User: My target is an AlpA family transcriptional regulator from Victivallis. Where does my nanobody sit on it?

Target: MIQPKTLDTLIQLATPLVACGALEQSELDELKVAVRQSKEDEGPKFPRLVRIQEAADYLGVSKKAIHDYIKDGKLKRIKFGHRSARITADSIAQFLQDSQK

Starting nanobody: QVQLVESGGGLVQAGGSLTLSCVASGRTSSIKVMGWFRQAPGKEREFVAAIDLFLRSTNYADSVKGRFTISRDDAKNTVYLQMNSLKPEETAVYYCAAARSPFGIGDEEAYAYWGQGTQVTVSS

The predicted pose of the binder on its target:
């Protein structure tokens, strides 16, 4: 997969090609749309966190199964203070991707 | 126990845009994923796009990436499919579908609830 920074560089290099007539503006716009989509697929800057029960309900499994997945490294737990624990949404998303293979 | 109603289909020129809507009603709390499938004449129904209502992640068939956008409006139990740069080969009946499980979202067998479909015709 092409890195987003590479796509940004390609757009910068393509812009003067429109000015000189070597590239149509519509072609550059199509490239910009592709770059925008690639950046949107990177996900949020701040991790979204969900409660253990919410993760269990969502995946259709027991809380014990959620804890087992954490123990196995399949889900990522974040602890806050007085034993409050959450599951990162990103780890749930990765878990679903891995399970669909 | 869940009903899905599509709207927004119609005739559009190639290169044009169209937005489909799907409103869910009934016991919608059980739904984890909403998505769109399409069936062109003489072809098998194929996956187009889906949105996970819990994770808010989106998935697209490769053939529509960059041109179609799926989104949701939680206040209205509504999912949208914005289709840009439409091609004549995208003429099909578009179906809204809903799944009770987040697994297998590209597979129509994962979806428990289906709308009646809305016709999209893309003319040359």
């Amino acid at each position: 997969m092409i890195q987003p920074k590479t796509l940004d560089t390609l757009i910068q290099l393509a812009t003067p090609l429109v000015a000189c007539g070597a590239l149509e503006q519509s072609e550059l716009d199509e490239l910009k749309v592709a770059v925008r989509q690639s950046k949107e697929d990177e996900g949020p800057k701040f991790p979204r966190l969900v409660r253990i029960q919410e993760a269990a309900d969502y995946l259709g499994v027991s809380k014990k199964a959620i804890h087992d997945y954490i123990k196995d490294g399949k889900l990522k737990r974040i602890k806050f203070g007085h034993r409050s624990a959450r599951i990162t949404a990103d780890s749930i998303a990765q878990f679903l991707q891995d399970s669909q293979k | 126990q869940v009903q899905l109603v599509e709207s927004g289909g119609g005739l559009v020129q190639a290169g044009g845009s169209l937005t489909l809507s799907c409103v869910a009603s009934g016991r919608t709390s059980s739904i984890k994923v909403m998505g769109w499938f399409r069936q062109a004449p003489g072809k098998e129904r194929e996956f187009v796009a889906a949105i996970d209502l819990f994770l808010r992640s989106t998935n697209y068939a490769d053939s529509v990436k960059g041109r179609f956008t799926i989104s949701r409006d939680d206040a209205k139990n509504t999912v949208y499919l914005q289709m840009n740069s439409l091609k004549p080969e995208e003429t099909a009946v578009y179906y809204c579908a809903a799944a009770r499980s987040p697994f297998g979202i590209g597979d129509e067998e994962a979806y428990a609830y289906w709308g009646q479909g809305t016709q999209v015709t893309v003319s040359s």

Reply: It covers a mostly helical patch around target Tyr58 and Leu96, flanked by loop residues Arg48 and Gln100. The binder reaches it through Lys32 in CDR1, Asp52, Phe54 and Leu55 in CDR2, and Pro102 and Phe103 in CDR3. Numbering is sequential along each chain, not by an antibody scheme. All structures and binding changes here are computed, not measured in a laboratory.

User: Each step is compared with the parent sequence, the best binder so far. What does p.Phe54Leu + p.Leu55His + p.Gly104Ala do?

Reply: It gives a far poorer predicted binder, with no reliable pose. In the parent sequence, Phe54 lies against target Val50, Glu54 and Tyr58, Leu55 against Tyr58, Ala89, Ile92 and Ala93, and Gly104 grazes Gln100. Polar histidine may suit that greasy surface badly, but the mutations cannot be separated.

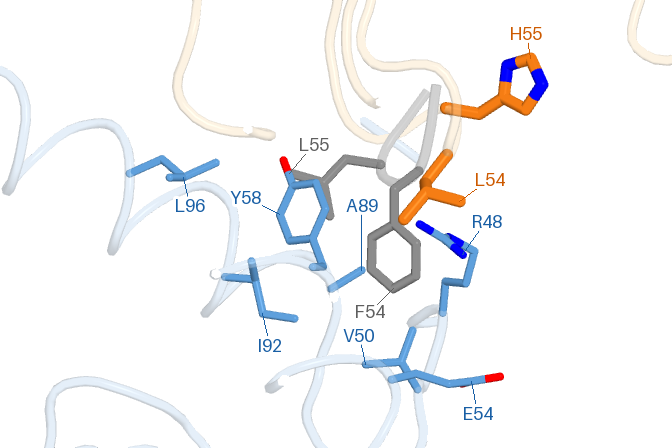
Binder p.Leu55His + p.Phe54Leu, old side chains gray and new orange, with target residues including Val50, Tyr58 and Ile92 in blue. These views use one predicted model apiece and draw its polar contacts as dashes; only those that persist from model to model count as bonds in the text.

User: And p.Gly104Asn + p.Gly106Tyr + p.Asp107Arg?

Reply: This is a better predicted binder and becomes the parent sequence. Asn104 turns a glancing contact with target Gln100 into a backbone hydrogen bond, and Tyr106 newly brushes the same residue. Position 107 makes no lasting contact either way, while binder Lys32 gains a hydrogen bond to the target's Tyr58 backbone. Replacing flexible glycines may steady CDR3, though no single mutation can take the credit.

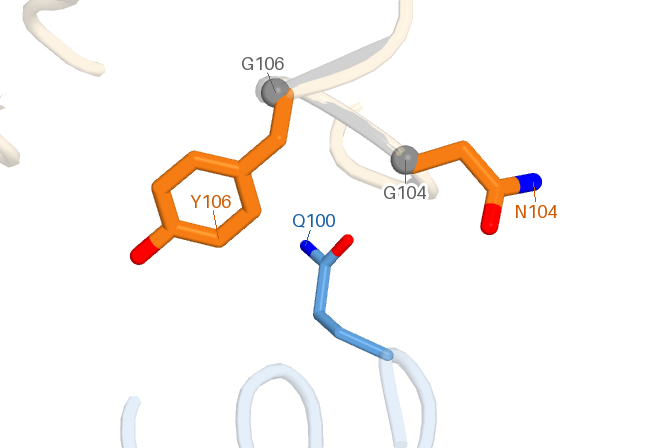
Binder p.Gly104Asn + p.Gly106Tyr beside target Gln100.

User: What about p.Pro102Val?

Reply: The result is a poorer predicted binder. Valine keeps proline's contacts with target Tyr58 and Leu96 and its backbone hydrogen bond to Gln100, but binder Leu55 loses touch with target Ala89. Proline's ring may hold a loop shape that seats the whole nanobody.

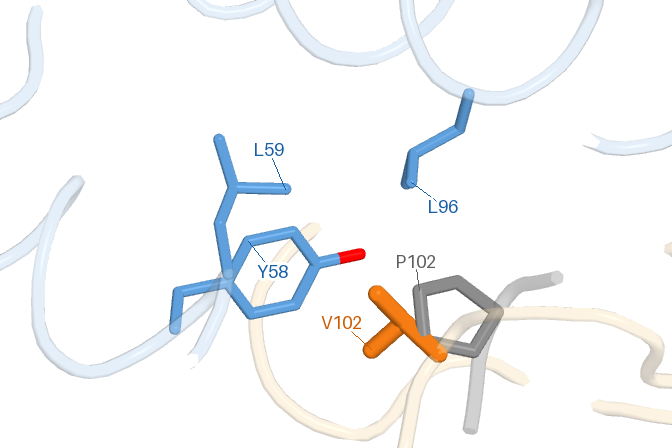
Binder p.Pro102Val with target Tyr58, Leu59 and Leu96.

User: And p.Pro102Asn?

Reply: That makes a much poorer predicted binder, which cannot be placed with confidence. Valine is at least nonpolar, whereas asparagine probably pays to bury its amide against target Tyr58 and Leu96.

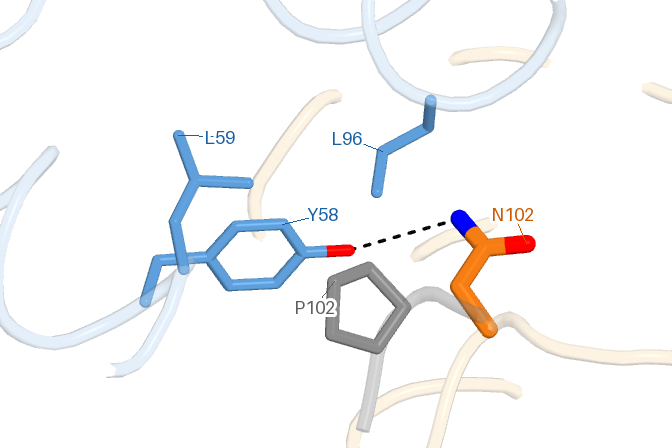
Binder p.Pro102Asn with target Tyr58, Leu59 and Leu96.

User: How does p.Phe54Ile + p.Leu55Ile + p.Ile105Tyr fare?

Reply: It is a far poorer predicted binder, and its position is uncertain. The parent sequence has Phe54 and Leu55 against target Tyr58, and Ile105's backbone hydrogen-bonded to target Gln100. Isoleucine is hydrophobic but branches near the backbone, so shape may matter in CDR2, although Tyr105 could also be responsible.

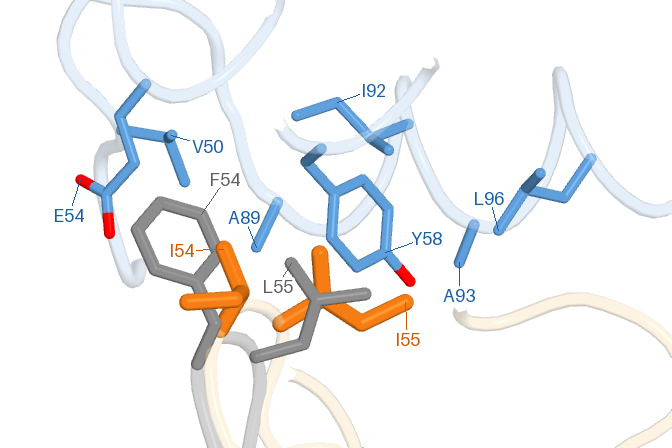
Binder p.Leu55Ile + p.Phe54Ile near target Val50, Tyr58 and Ile92.

User: What happens with p.Lys32Glu + p.Phe54Trp + p.Pro102Val?

Reply: A far poorer predicted binder results, without a dependable pose. Binder Lys32 donates hydrogen bonds to the backbone of target Asp57 and Tyr58, which glutamate's side chain cannot do. Tryptophan may also crowd Phe54's place on target Val50, and Val102 is already unfavorable alone.

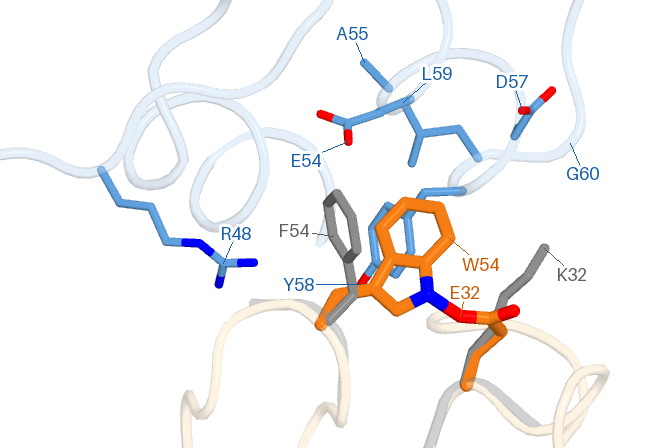
Binder p.Phe54Trp + p.Lys32Glu near target Arg48, Asp57 and Tyr58.

User: And p.Lys32Met by itself?

Reply: It is a poorer predicted binder. Methionine still rests on target Tyr58 but loses the hydrogen bonds to the Asp57 and Tyr58 backbone, suggesting that lysine's charged tip matters beyond its hydrocarbon stem.

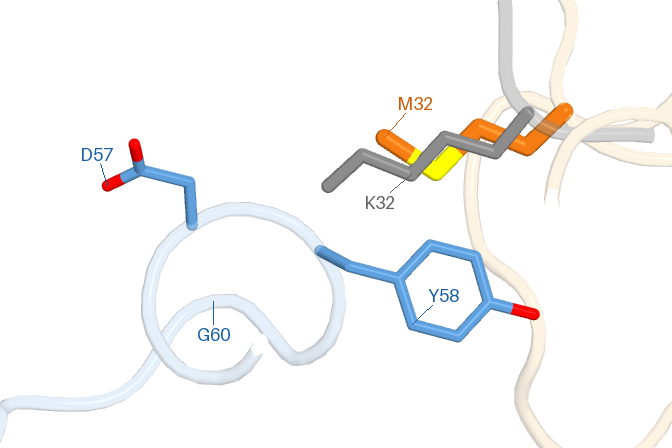
Binder p.Lys32Met with target Asp57, Tyr58 and Gly60.

User: What of p.Phe54Ile + p.Pro102Ser + p.Asn104Met?

Reply: This step yields a much poorer predicted binder whose contacts cannot be trusted. It removes the binder's Phe54 and Pro102 rings from target Tyr58 and alters position 104, whose backbone bonds to target Gln100. Lost nonpolar packing is a plausible cause.

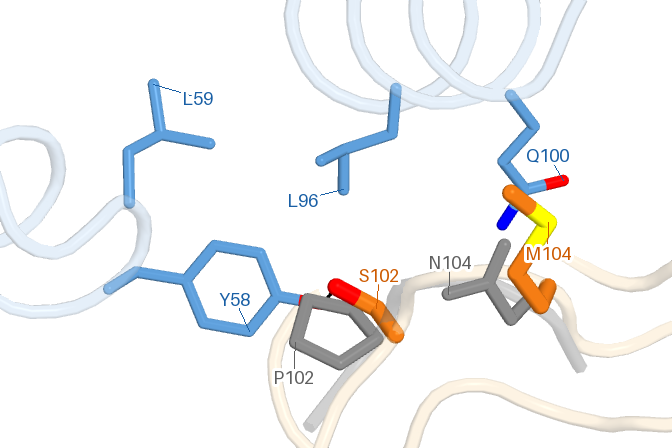
Binder p.Pro102Ser + p.Asn104Met near target Tyr58, Leu96 and Gln100.

User: What does p.Leu55Phe do?

Reply: It makes the nanobody a far poorer predicted binder, with no settled pose. Leucine fits among target Tyr58, Ala89, Ile92 and Ala93. Phenylalanine is also hydrophobic, so its larger, flat ring is the likely problem.

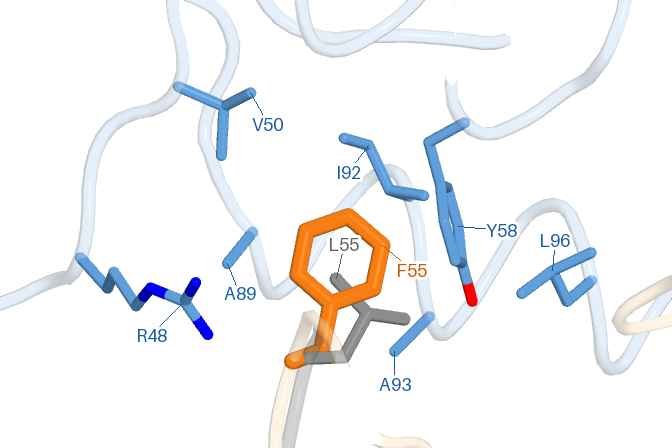
Binder p.Leu55Phe near target Tyr58, Ala89, Ile92 and Ala93.

User: And p.Phe103Asp?

Reply: This too is a far poorer predicted binder that cannot be reliably placed. Binder Phe103 nestles against target Leu59, Phe95, Leu96 and Ser99. Aspartate would fill less of that largely nonpolar space and bring a charge into it.

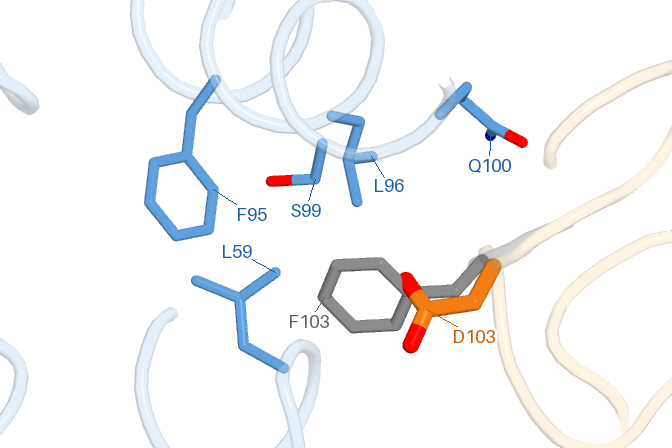
Binder p.Phe103Asp near target Leu59, Phe95 and Leu96.

User: How about p.Ser57Thr?

Reply: Threonine gives a better predicted binder and joins the parent sequence. Serine has no lasting target contact, whereas threonine just reaches target Ala93. So light a touch explains little, though the branched side chain may also steady CDR2.

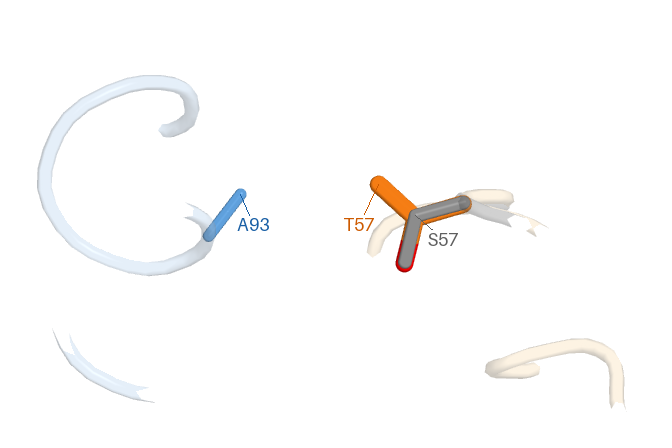
Binder p.Ser57Thr beside target Ala93.

User: And p.Leu55Lys?

Reply: Lysine produces a much poorer predicted binder, lacking a credible pose. Leucine contacts target Tyr58, Ile92 and Ala93, where burying a charge is probably costly. Together with the phenylalanine result, this suggests that both shape and hydrophobicity count.

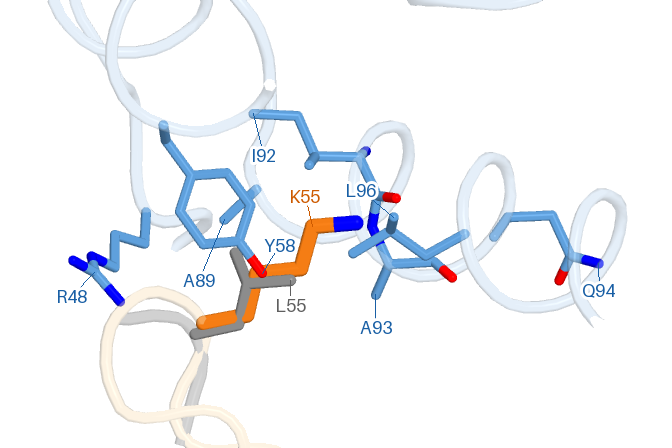
Binder p.Leu55Lys near target Tyr58, Ile92 and Ala93.

User: What comes of p.Phe54Arg + p.Leu55Ile + p.Asn104His?

Reply: It is a far poorer predicted binder, with its placement unresolved. Binder Phe54's backbone hydrogen-bonds to target Arg48, so arginine here could meet repulsion. Disturbing Leu55's packing or Asn104's bond to target Gln100 may contribute too.

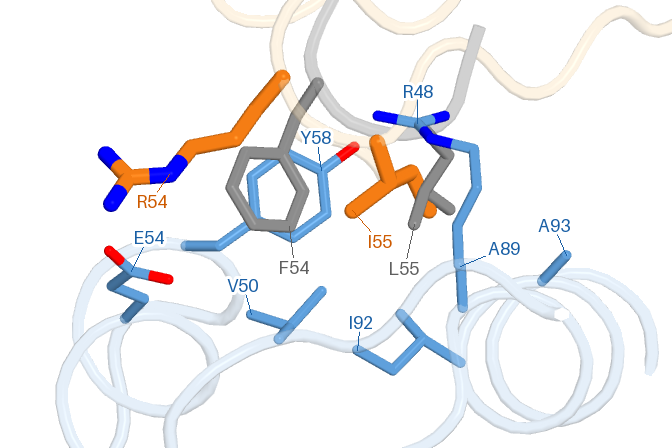
Binder p.Leu55Ile + p.Phe54Arg near target Arg48, Val50 and Tyr58.

User: And p.Thr57Ser + p.Asn104Gly + p.Tyr106Gly?

Reply: Restoring these starting residues gives a poorer predicted binder. The touch on target Ala93 goes, as do Asn104's hydrogen bond to target Gln100 and Tyr106's packing against it. Binder Pro102 and Ile105 also lose their backbone bonds to Gln100, consistent with glycines loosening the loop.

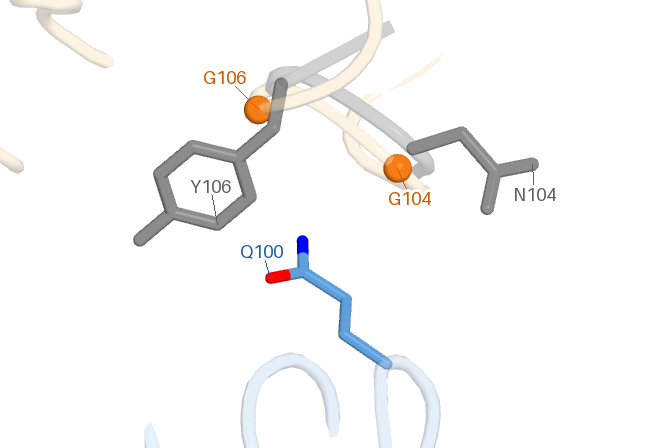
Binder p.Asn104Gly + p.Tyr106Gly beside target Gln100.

User: What about p.Phe54Trp + p.Pro102Ile + p.Tyr106Leu?

Reply: The variant is a far poorer predicted binder with no trustworthy pose. In the parent sequence, these positions lean on target Val50, Leu96 and Gln100, respectively. The replacements are all hydrophobic, which points to shape without identifying the mutation responsible.

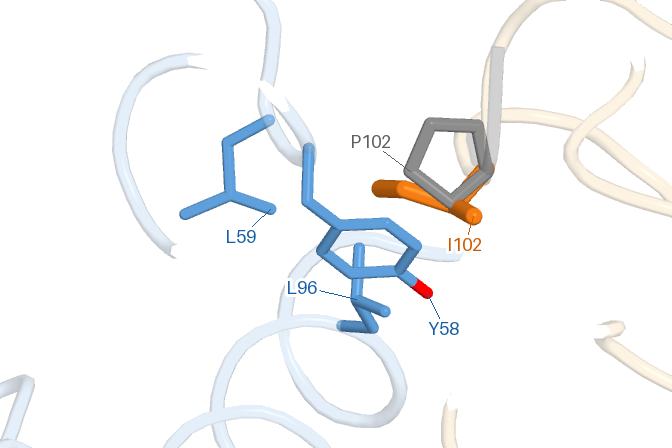
Binder p.Pro102Ile with target Tyr58, Leu59 and Leu96.

User: And p.Phe54Leu + p.Phe103Glu + p.Ile105Pro?

Reply: That is a much poorer predicted binder. Leu54 preserves phenylalanine's contacts, but Glu103 leaves the hydrophobic patch for target Gln100, and Pro105 loses isoleucine's backbone bond to that residue. Binder Lys32 and Pro102 also lose their hydrogen bonds, and binder Arg56 presses against the like-charged target Arg48. The contacts implicate the CDR3 mutations without clearing Leu54.

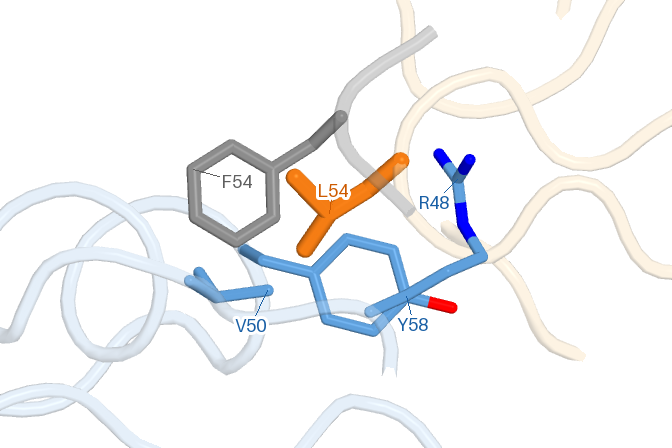
Binder p.Phe54Leu with target Arg48, Val50 and Tyr58.

User: How does p.Leu53Phe + p.Glu109His + p.Ala112Asp fare?

Reply: It is a better predicted binder and becomes the parent sequence. None of these positions steadily touches the target before or after. Elsewhere, binder Asn59 gains a hydrogen bond to target Gln97 and Asn104 gains one to the target's Lys101 backbone, while Pro102 loses its bond to Gln100. The effect seems indirect, and the contacts do not reveal which mutation causes it.

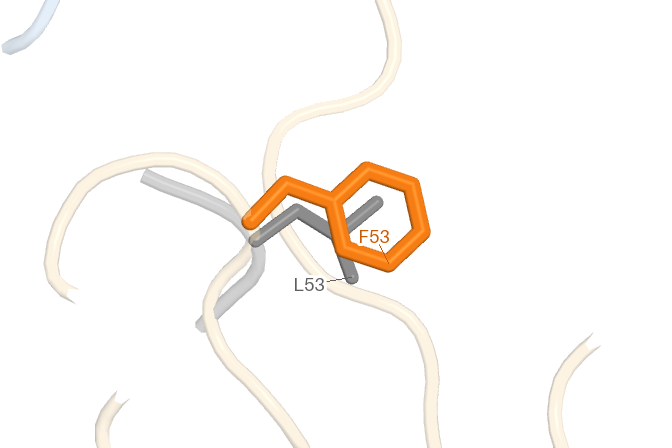
Binder p.Leu53Phe, with no target residue near enough to draw.

User: Which design is best overall?

Reply: The one carrying p.Leu53Phe + p.Ser57Thr + p.Gly104Asn + p.Gly106Tyr + p.Asp107Arg + p.Glu109His + p.Ala112Asp. It is a far better predicted binder than the starting nanobody, with a confidently modelled interface.

Its sequence: QVQLVESGGGLVQAGGSLTLSCVASGRTSSIKVMGWFRQAPGKEREFVAAIDFFLRTTNYADSVKGRFTISRDDAKNTVYLQMNSLKPEETAVYYCAAARSPFNIYREHAYDYWGQGTQVTVSS

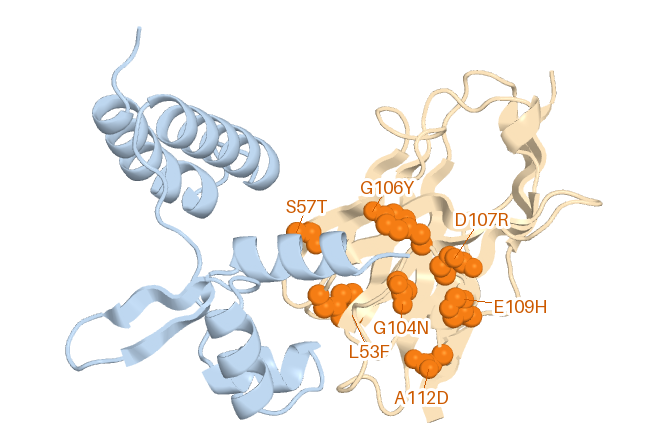
The whole final complex, target pale blue and binder pale orange, with side chains that differ from the start as orange spheres.

User: What does this target want from a binder?

Reply: The predictions favor a closely fitted hydrophobic core: aromatic Phe54 on target Val50 and Tyr58, aliphatic Leu55 among target Tyr58, Ala89, Ile92 and Ala93, rigid Pro102 on target Tyr58 and Leu96, and aromatic Phe103 against target Leu59, Phe95 and Leu96. Single mutations support the last three, whereas Phe54 changes only in combinations.

Around that core, they favor hydrogen bonds from binder Lys32 to the target's Asp57 and Tyr58 backbone, and from binder Asp52 and Asn59, both untested, to target Tyr58 and Gln97. They also favor threonine at binder position 57, and Asn104, Ile105 and Tyr106 holding the target's terminal Gln100 and Lys101.

They disfavor charged or polar side chains in the core, a bulky ring at binder position 55, losing lysine at 32 or proline at 102, and probably glycines at 104 and 106. The predicted gains come from keeping the core and changing the residues around it.